The site on FliS, a flagellar biosynthetic protein from Polynucleobacter, posed a problem of mixed chemistry. Its helices presented acidic side chains, which are costly to bury without polar partners, beside hydrophobic and aromatic ones that favor shelter from water. A nanobody had to accommodate both.

Target: MNKAALKYADGNNLTSVMAADARELIVLIHERIFDHLTTAKKALENDQMPADSFVKASDLIIKGLLGCLDYKKGKEIAENLSVIYLWSIQELISARAERSADKVQDVINTLTPLYEAWVEISDRV

Starting nanobody, numbered sequentially rather than by an antibody scheme: EVQLVESGGGLVQAGGSLGLSCSASGLSIRDYSMGWYRQAPGKQREFVARIFTGGSTIYADTVKGRFTISRDNAKNTVYLQMNSLKPEDTAVYYCSSRSYSASRYWGQGTLVTVSS

Predicted complex (target, then binder):
């Protein structure tokens, strides 16, 4: 498993980080989440249930972001991030149960400033 | 050499509309995440909108519902349609490209002034 996402929380990233630094991988993970959320929102607006998109978005948040936070070294930053990501998962569960495109958009809106903060940090390299 | 050239800036009355363009050379925007940022006098540059390679878009909360980012890969051009403009939208607007390999390019900017 590539844990390059831990770089921003830990600085102690795994030697298996592929062709991109940890900051770039975290940015890419968020972009994939936005792709799945956009697909889910469009499907809901067309009265379809996009179960696959919800699963893929949630998996990326859980495994790609939450599962890679280092609470020991990242302490307050990791805790703050986990609150936002956990809220996002709960809101997506609600969006799926209620078939609510608006709640999917709320997650997109919440994650947007976090994504841009990651882009800003990545650009400072 | 990669170049991003913004155009379409100018003076507009509050409530008005303005369309910005960003023409790219030296790269194919098809392969890049393209974004618009803005910097008002005395403030830090802030995110406005982004369009991903797959066509998904995200927006800053302050412009959502008023601005629309789009791209035309055949013309190698990114657009920002700005509607219902407010004086606080006054800024230099920058086009940016970003690849997954951390290559990031910026344009020189185009000034948008919204008068009350």
């Amino acid at each position: 498993m590539n844990k390059a996402a831990l770089k921003y929380a830990d600085g102690n990233n795994l030697t298996s980080v592929m062709a991109a630094d940890a900051r770039e991988l975290i940015v890419l993970i968020h972009e994939r989440i936005f792709d799945h959320l956009t697909t889910a929102k469009k499907a809901l607006e067309n009265d379809q249930m996009p179960a696959d998109s919800f699963v893929k978005a949630s998996d990326l948040i859980i495994k790609g972001l939450l599962g890679c936070l280092d609470y020991k070294k990242g302490k307050e930053i990791a805790e703050n991030l986990s609150v936002i990501y956990l809220w996002s998962i709960q809101e997506l569960i609600s969006a799926r149960a209620e078939r609510s495109a608006d709640k999917v958009q709320d997650v997109i809106n919440t994650l947007t400033p976090l994504y841009e903060a990651w882009v800003e940090i990545s650009d400072r390299v | 050499e990669v170049q991003l050239v913004e155009s379409g800036g100018g003076l507009v009355q509050a409530g008005g509309s303005l369309g910005l363009s960003c023409s790219a050379s030296g790269l194919s925007i098809r392969d890049y995440s393209m974004g618009w940022y803005r910097q008002a006098p005395g403030k830090q540059r802030e995110f406005v909108a982004r369009i991903f390679t797959g066509g998904s878009t995200i927006y800053a909360d302050t412009v959502k519902g008023r601005f629309t980012i789009s791209r035309d890969n055949a013309k190698n051009t990114v657009y920002l349609q700005m509607n219902s403009l407010k004086p606080e939208d006054t800024a230099v607007y920058y086009c940016s490209s970003r690849s997954y390999s951390a290559s990031r390019y910026w344009g020189q900017g185009t000034l948008v002034t919204v008068s009350s």

Every structure and outcome here was computed, and none was measured. Each edit was made on the best design so far, called the parent.

## Trial 1: position 56

As I read the prediction, S to F at position 56 was a large loss for binding. In the binder's CDR2, S56 had hydrogen-bonded to target D35 and rested against target T38. Phenylalanine added bulk and removed the hydroxyl, and no reliable binding arrangement emerged.

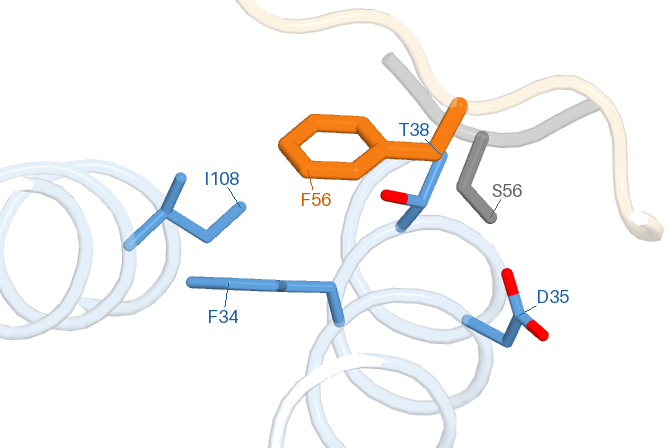
S to F at position 56, with the old side chain gray, the new one orange and target F34, D35, T38 and I108 blue. Each close-up shows one of several predicted models, with close polar atoms joined by dashes; the description keeps to bonds found in a majority of the models.

## Trial 2: position 56

Modelled with the target, the S to Q variant at position 56 seemed a much weaker binder. Its placement was also uncertain. Glutamine can donate hydrogen bonds, so length may have mattered more than polarity.

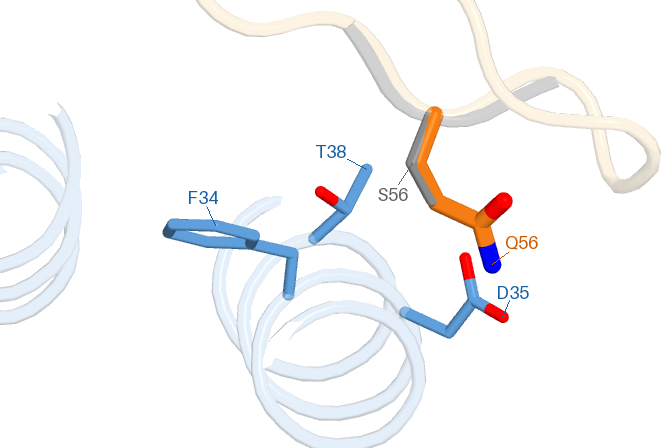
S to Q at position 56, laid onto the parent's pose, with target F34, D35 and T38.

## Trial 3: position 50

For R to S at position 50, the predicted binding outlook was positive. Binder R50, in CDR2, had lain against target Y115 and formed a salt bridge with target E116, which serine only grazed. Binder S33 and T53 gained hydrogen bonds to target E31 and R32, respectively, while binder F47, K64 and R98 lost contacts with target T112, N109 and E24. Removing the long arginine perhaps let the binder settle differently. This variant became the parent.

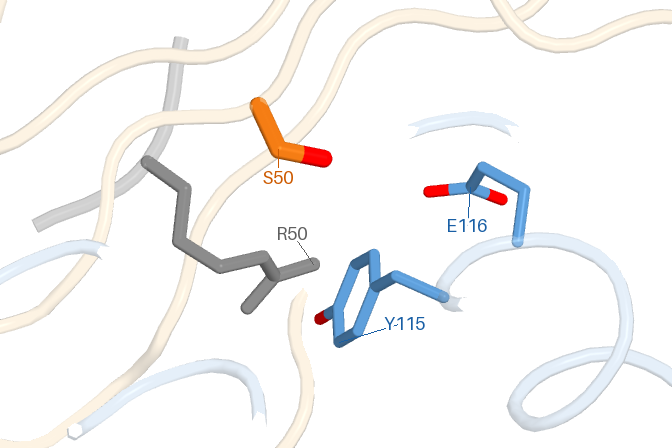
R to S at position 50, with target Y115 and E116.

## Trial 4: position 104

With R to T at position 104, the parent was predicted to remain much the better binder. Threonine still touched target D123, but a hydrogen bond replaced this CDR3 residue's salt bridge, and binder R98 lost contact with target V27. A short, neutral donor apparently could not substitute for the charge.

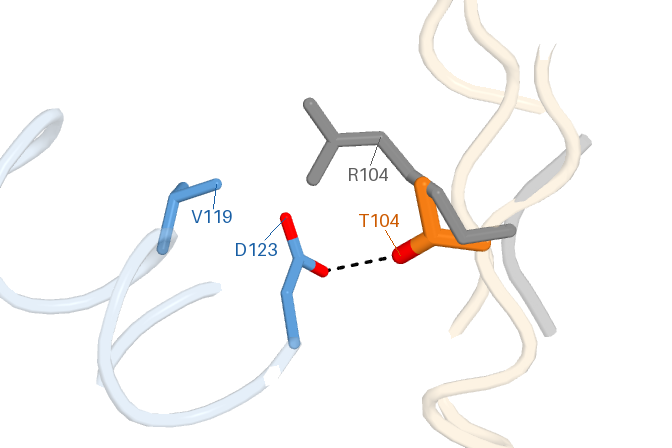
R to T at position 104, with target V119 and D123.

## Trial 5: position 52

As a result of F to Y at position 52, predicted affinity fell sharply. Binder F52, in CDR2, had nestled against target E31, F34 and Y115. Tyrosine yielded no dependable complex, suggesting little room or no suitable partner for its hydroxyl.

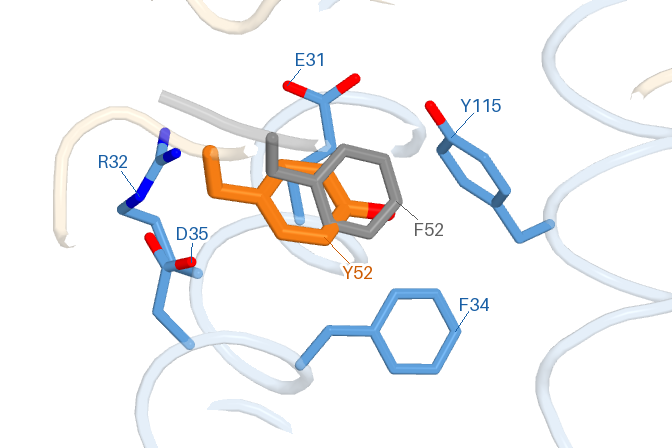
F to Y at position 52, with target E31, R32, F34, D35 and Y115.

## Trial 6: position 52

To my eye, F to W at position 52 was a heavy predicted loss. The binder could not be placed with confidence. Tryptophan remained aromatic, but its fused rings may have overfilled the space.

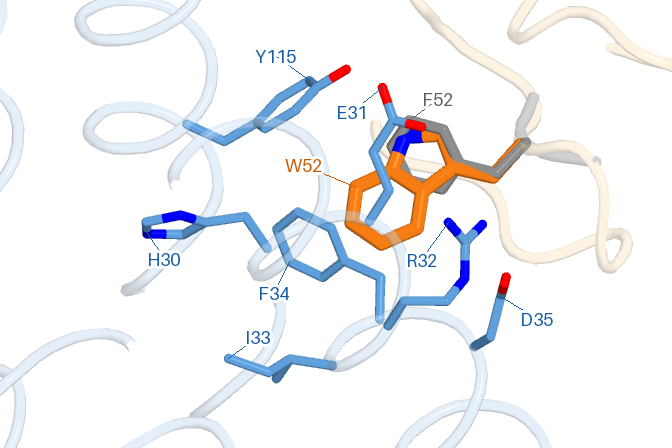
F to W at position 52, laid onto the parent's pose, with target H30 through D35 and Y115.

## Trial 7: position 98

The R to N variant at position 98 looked far weaker in the modelled complex. From CDR3, binder R98 had reached target V27, hydrogen-bonded to S122 and paired with D123. Asparagine merely brushed target V27 and E31, and binder R104 also lost its salt bridge to target D123. Both reach and charge probably mattered.

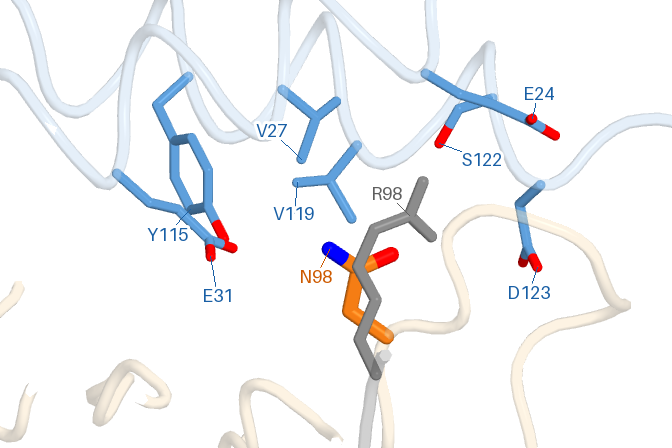
R to N at position 98, with target E24, V27, E31, Y115, V119, S122 and D123.

## Trial 8: position 56

The computed outlook for S to L at position 56 was strongly negative. In this parent, serine hydrogen-bonded to both the side chain and backbone of target D35. Leucine, larger and nonpolar, gave no trustworthy pose.

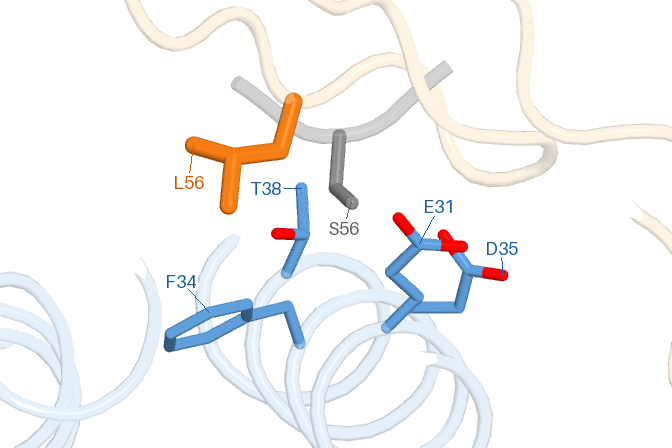
S to L at position 56, with target E31, F34, D35 and T38.

## Trial 9: position 58

Given I to M at position 58, the parent was expected to stay the better binder. Both side chains at this CDR2 position packed against target F34, T112 and Y115. Binder G54 and S56 gained hydrogen bonds to target D35 and T38, but framework residues Y37 and F47 lost their hold on target E116, and binder D61 came near that like charge. These indirect costs may have outweighed the gains.

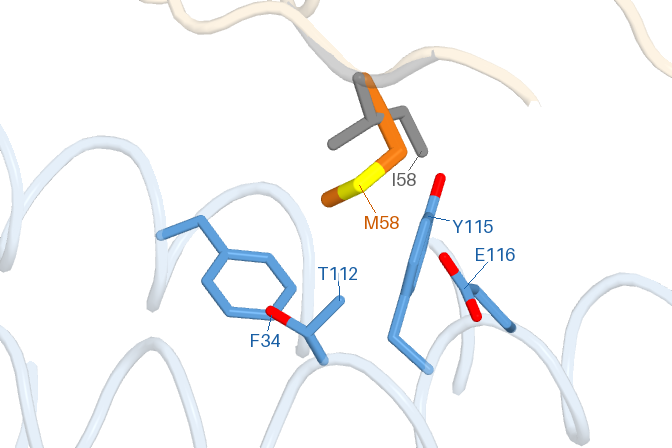
I to M at position 58, with the parent laid onto the new pose, beside target F34, T112, Y115 and E116.

## Trial 10: position 101

Following S to G at position 101, predicted affinity rose greatly. Serine at this CDR3 position had made no lasting contact, whereas glycine hydrogen-bonded to target E24 through its own backbone. Glycine permits backbone angles that other residues resist, which may have let the loop turn toward the acid. This variant became the parent.

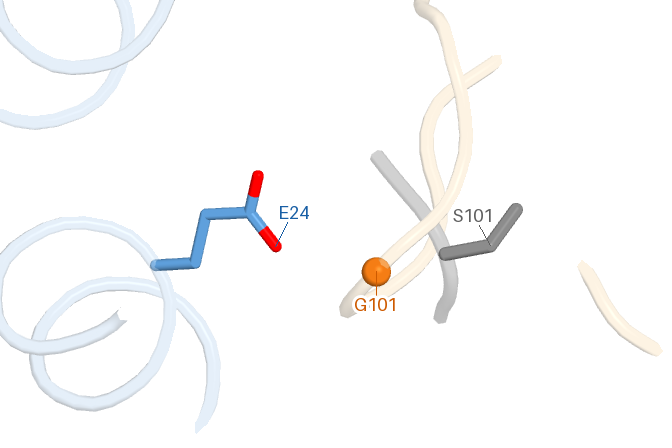
S to G at position 101, with target E24.

## Trial 11: position 56

In my reading, S to Y at position 56 was a major predicted setback. No convincing complex formed. Tyrosine kept a hydroxyl, but probably held it too far out to mimic serine's bond to target D35.

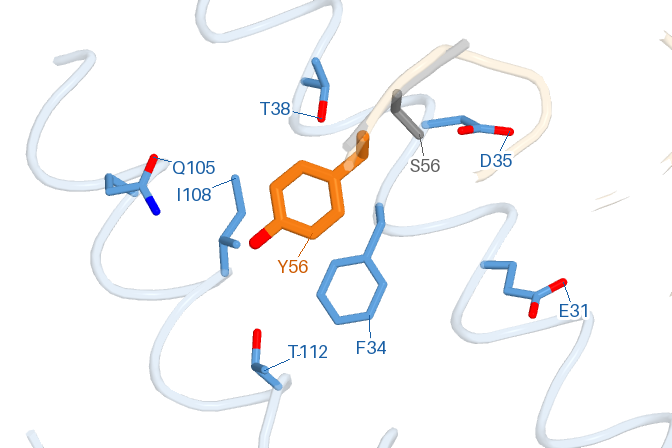
S to Y at position 56, with target E31, F34, D35, T38, Q105, I108 and T112.

## Trial 12: position 52

Modelled against FliS, the F to V variant at position 52 appeared much weaker. Valine touched target E31 but not F34 or Y115, and the binder shifted. Binder Y37, F47 and S50 found new contacts around target V119 and Y115, while Y37 lost its hydrogen bond to target E116, and binder S56 and I58 left target T38 and T112. Valine seemingly filled too little of the space.

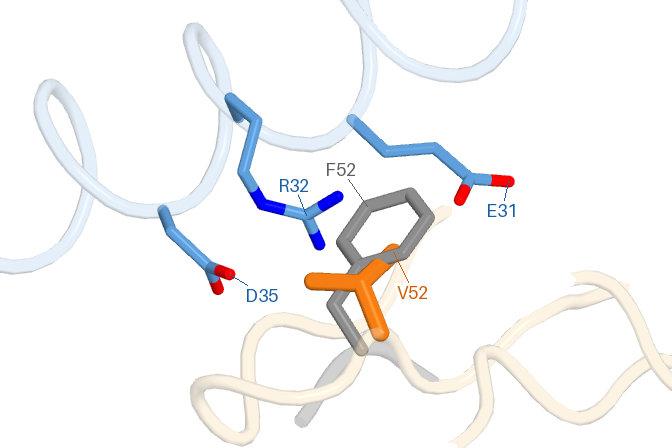
F to V at position 52, with the parent laid onto the new pose, beside target E31, R32 and D35.

## Trial 13: position 52

For F to Y at position 52, retried on the newer parent, the predicted outlook was very poor. The pose was again unresolved, so the glycine in CDR3 had not made the hydroxyl tolerable.

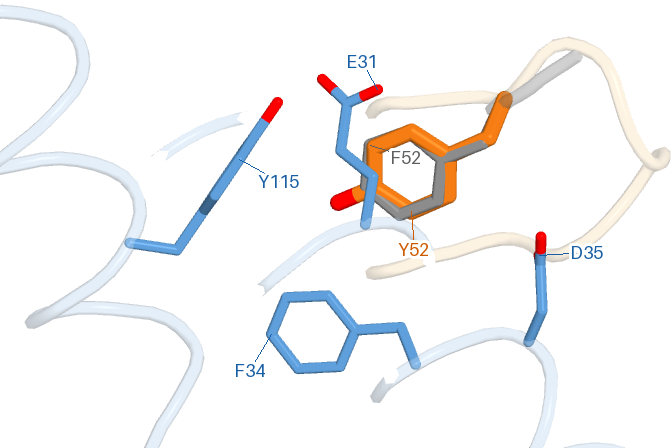
F to Y at position 52, laid onto the parent's pose, with target E31, F34, D35 and Y115.

## Trial 14: position 50

Against S to T at position 50, the parent was predicted to keep its lead. Either residue scarcely reached target E116, though binder S56 lost its packing against target D35. The contacts did not clearly explain the decline.

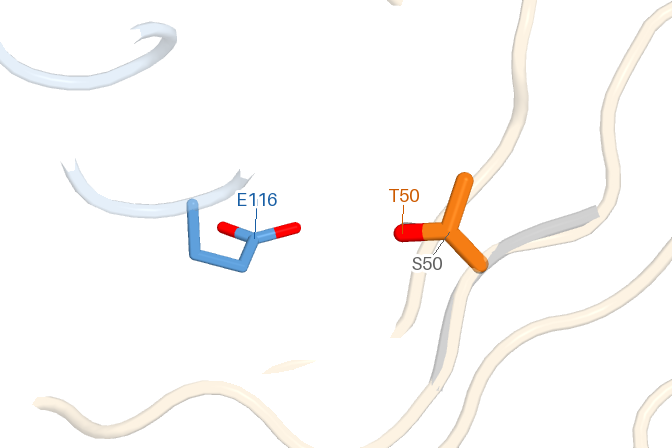
S to T at position 50, with the parent laid onto the new pose, beside target E116.

## Trial 15: position 56

Through S to G at position 56, predicted affinity increased. Serine's side-chain contacts gave way to a hydrogen bond from the binder's backbone to target D35. The backbones of binder G54 and G55 also bonded to that aspartate, and that of T57 to target T38. Losing the side chain probably let the loop approach more closely, consistent with every larger replacement faring badly. The edit was kept.

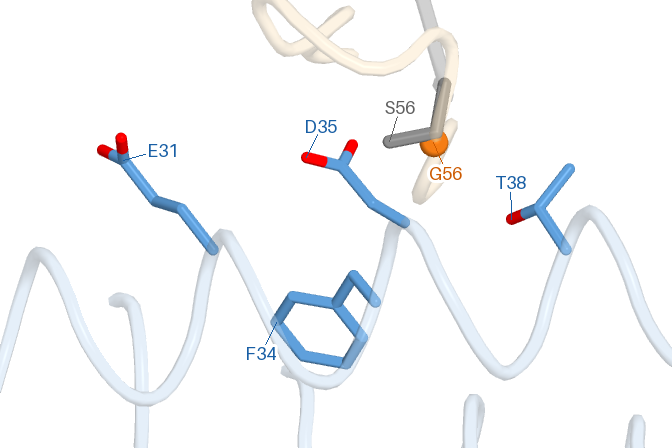
S to G at position 56, with target E31, F34, D35 and T38.

## The resulting design

The best design carried R to S at position 50, S to G at position 56 and S to G at position 101. Its interface was confidently modelled, and it was predicted to bind far better than the start.

Final nanobody: EVQLVESGGGLVQAGGSLGLSCSASGLSIRDYSMGWYRQAPGKQREFVASIFTGGGTIYADTVKGRFTISRDNAKNTVYLQMNSLKPEDTAVYYCSSRSYGASRYWGQGTLVTVSS

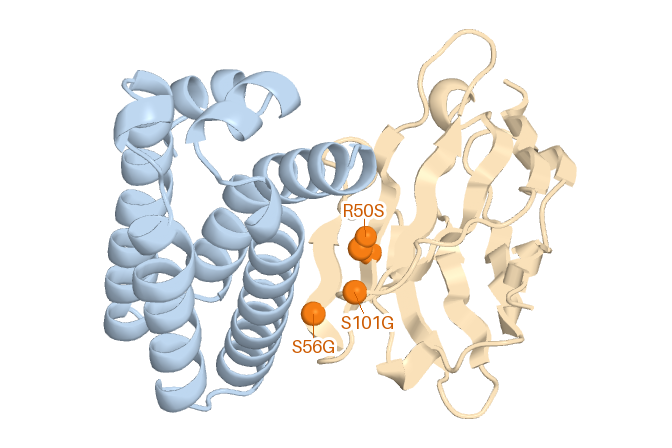
The final complex, with the target pale blue, the binder pale orange and the changed side chains as orange spheres.

## What this target wanted

The predictions favored phenylalanine at binder position 52 and isoleucine at 58 against target F34 and Y115, and arginines at 98 and 104 facing target D123. Glycines at 56 and 101 offered backbone hydrogen bonds to target D35 and E24, and serine did best of the residues tried at 50. Binder Y37 and F47 at target E116, and Y100 at target L25 and L28, also contributed contacts but were never varied.

The predictions argued against side chains larger than serine at 56 or 50, resizing the phenylalanine at 52, methionine at 58, and short, neutral replacements for either CDR3 arginine.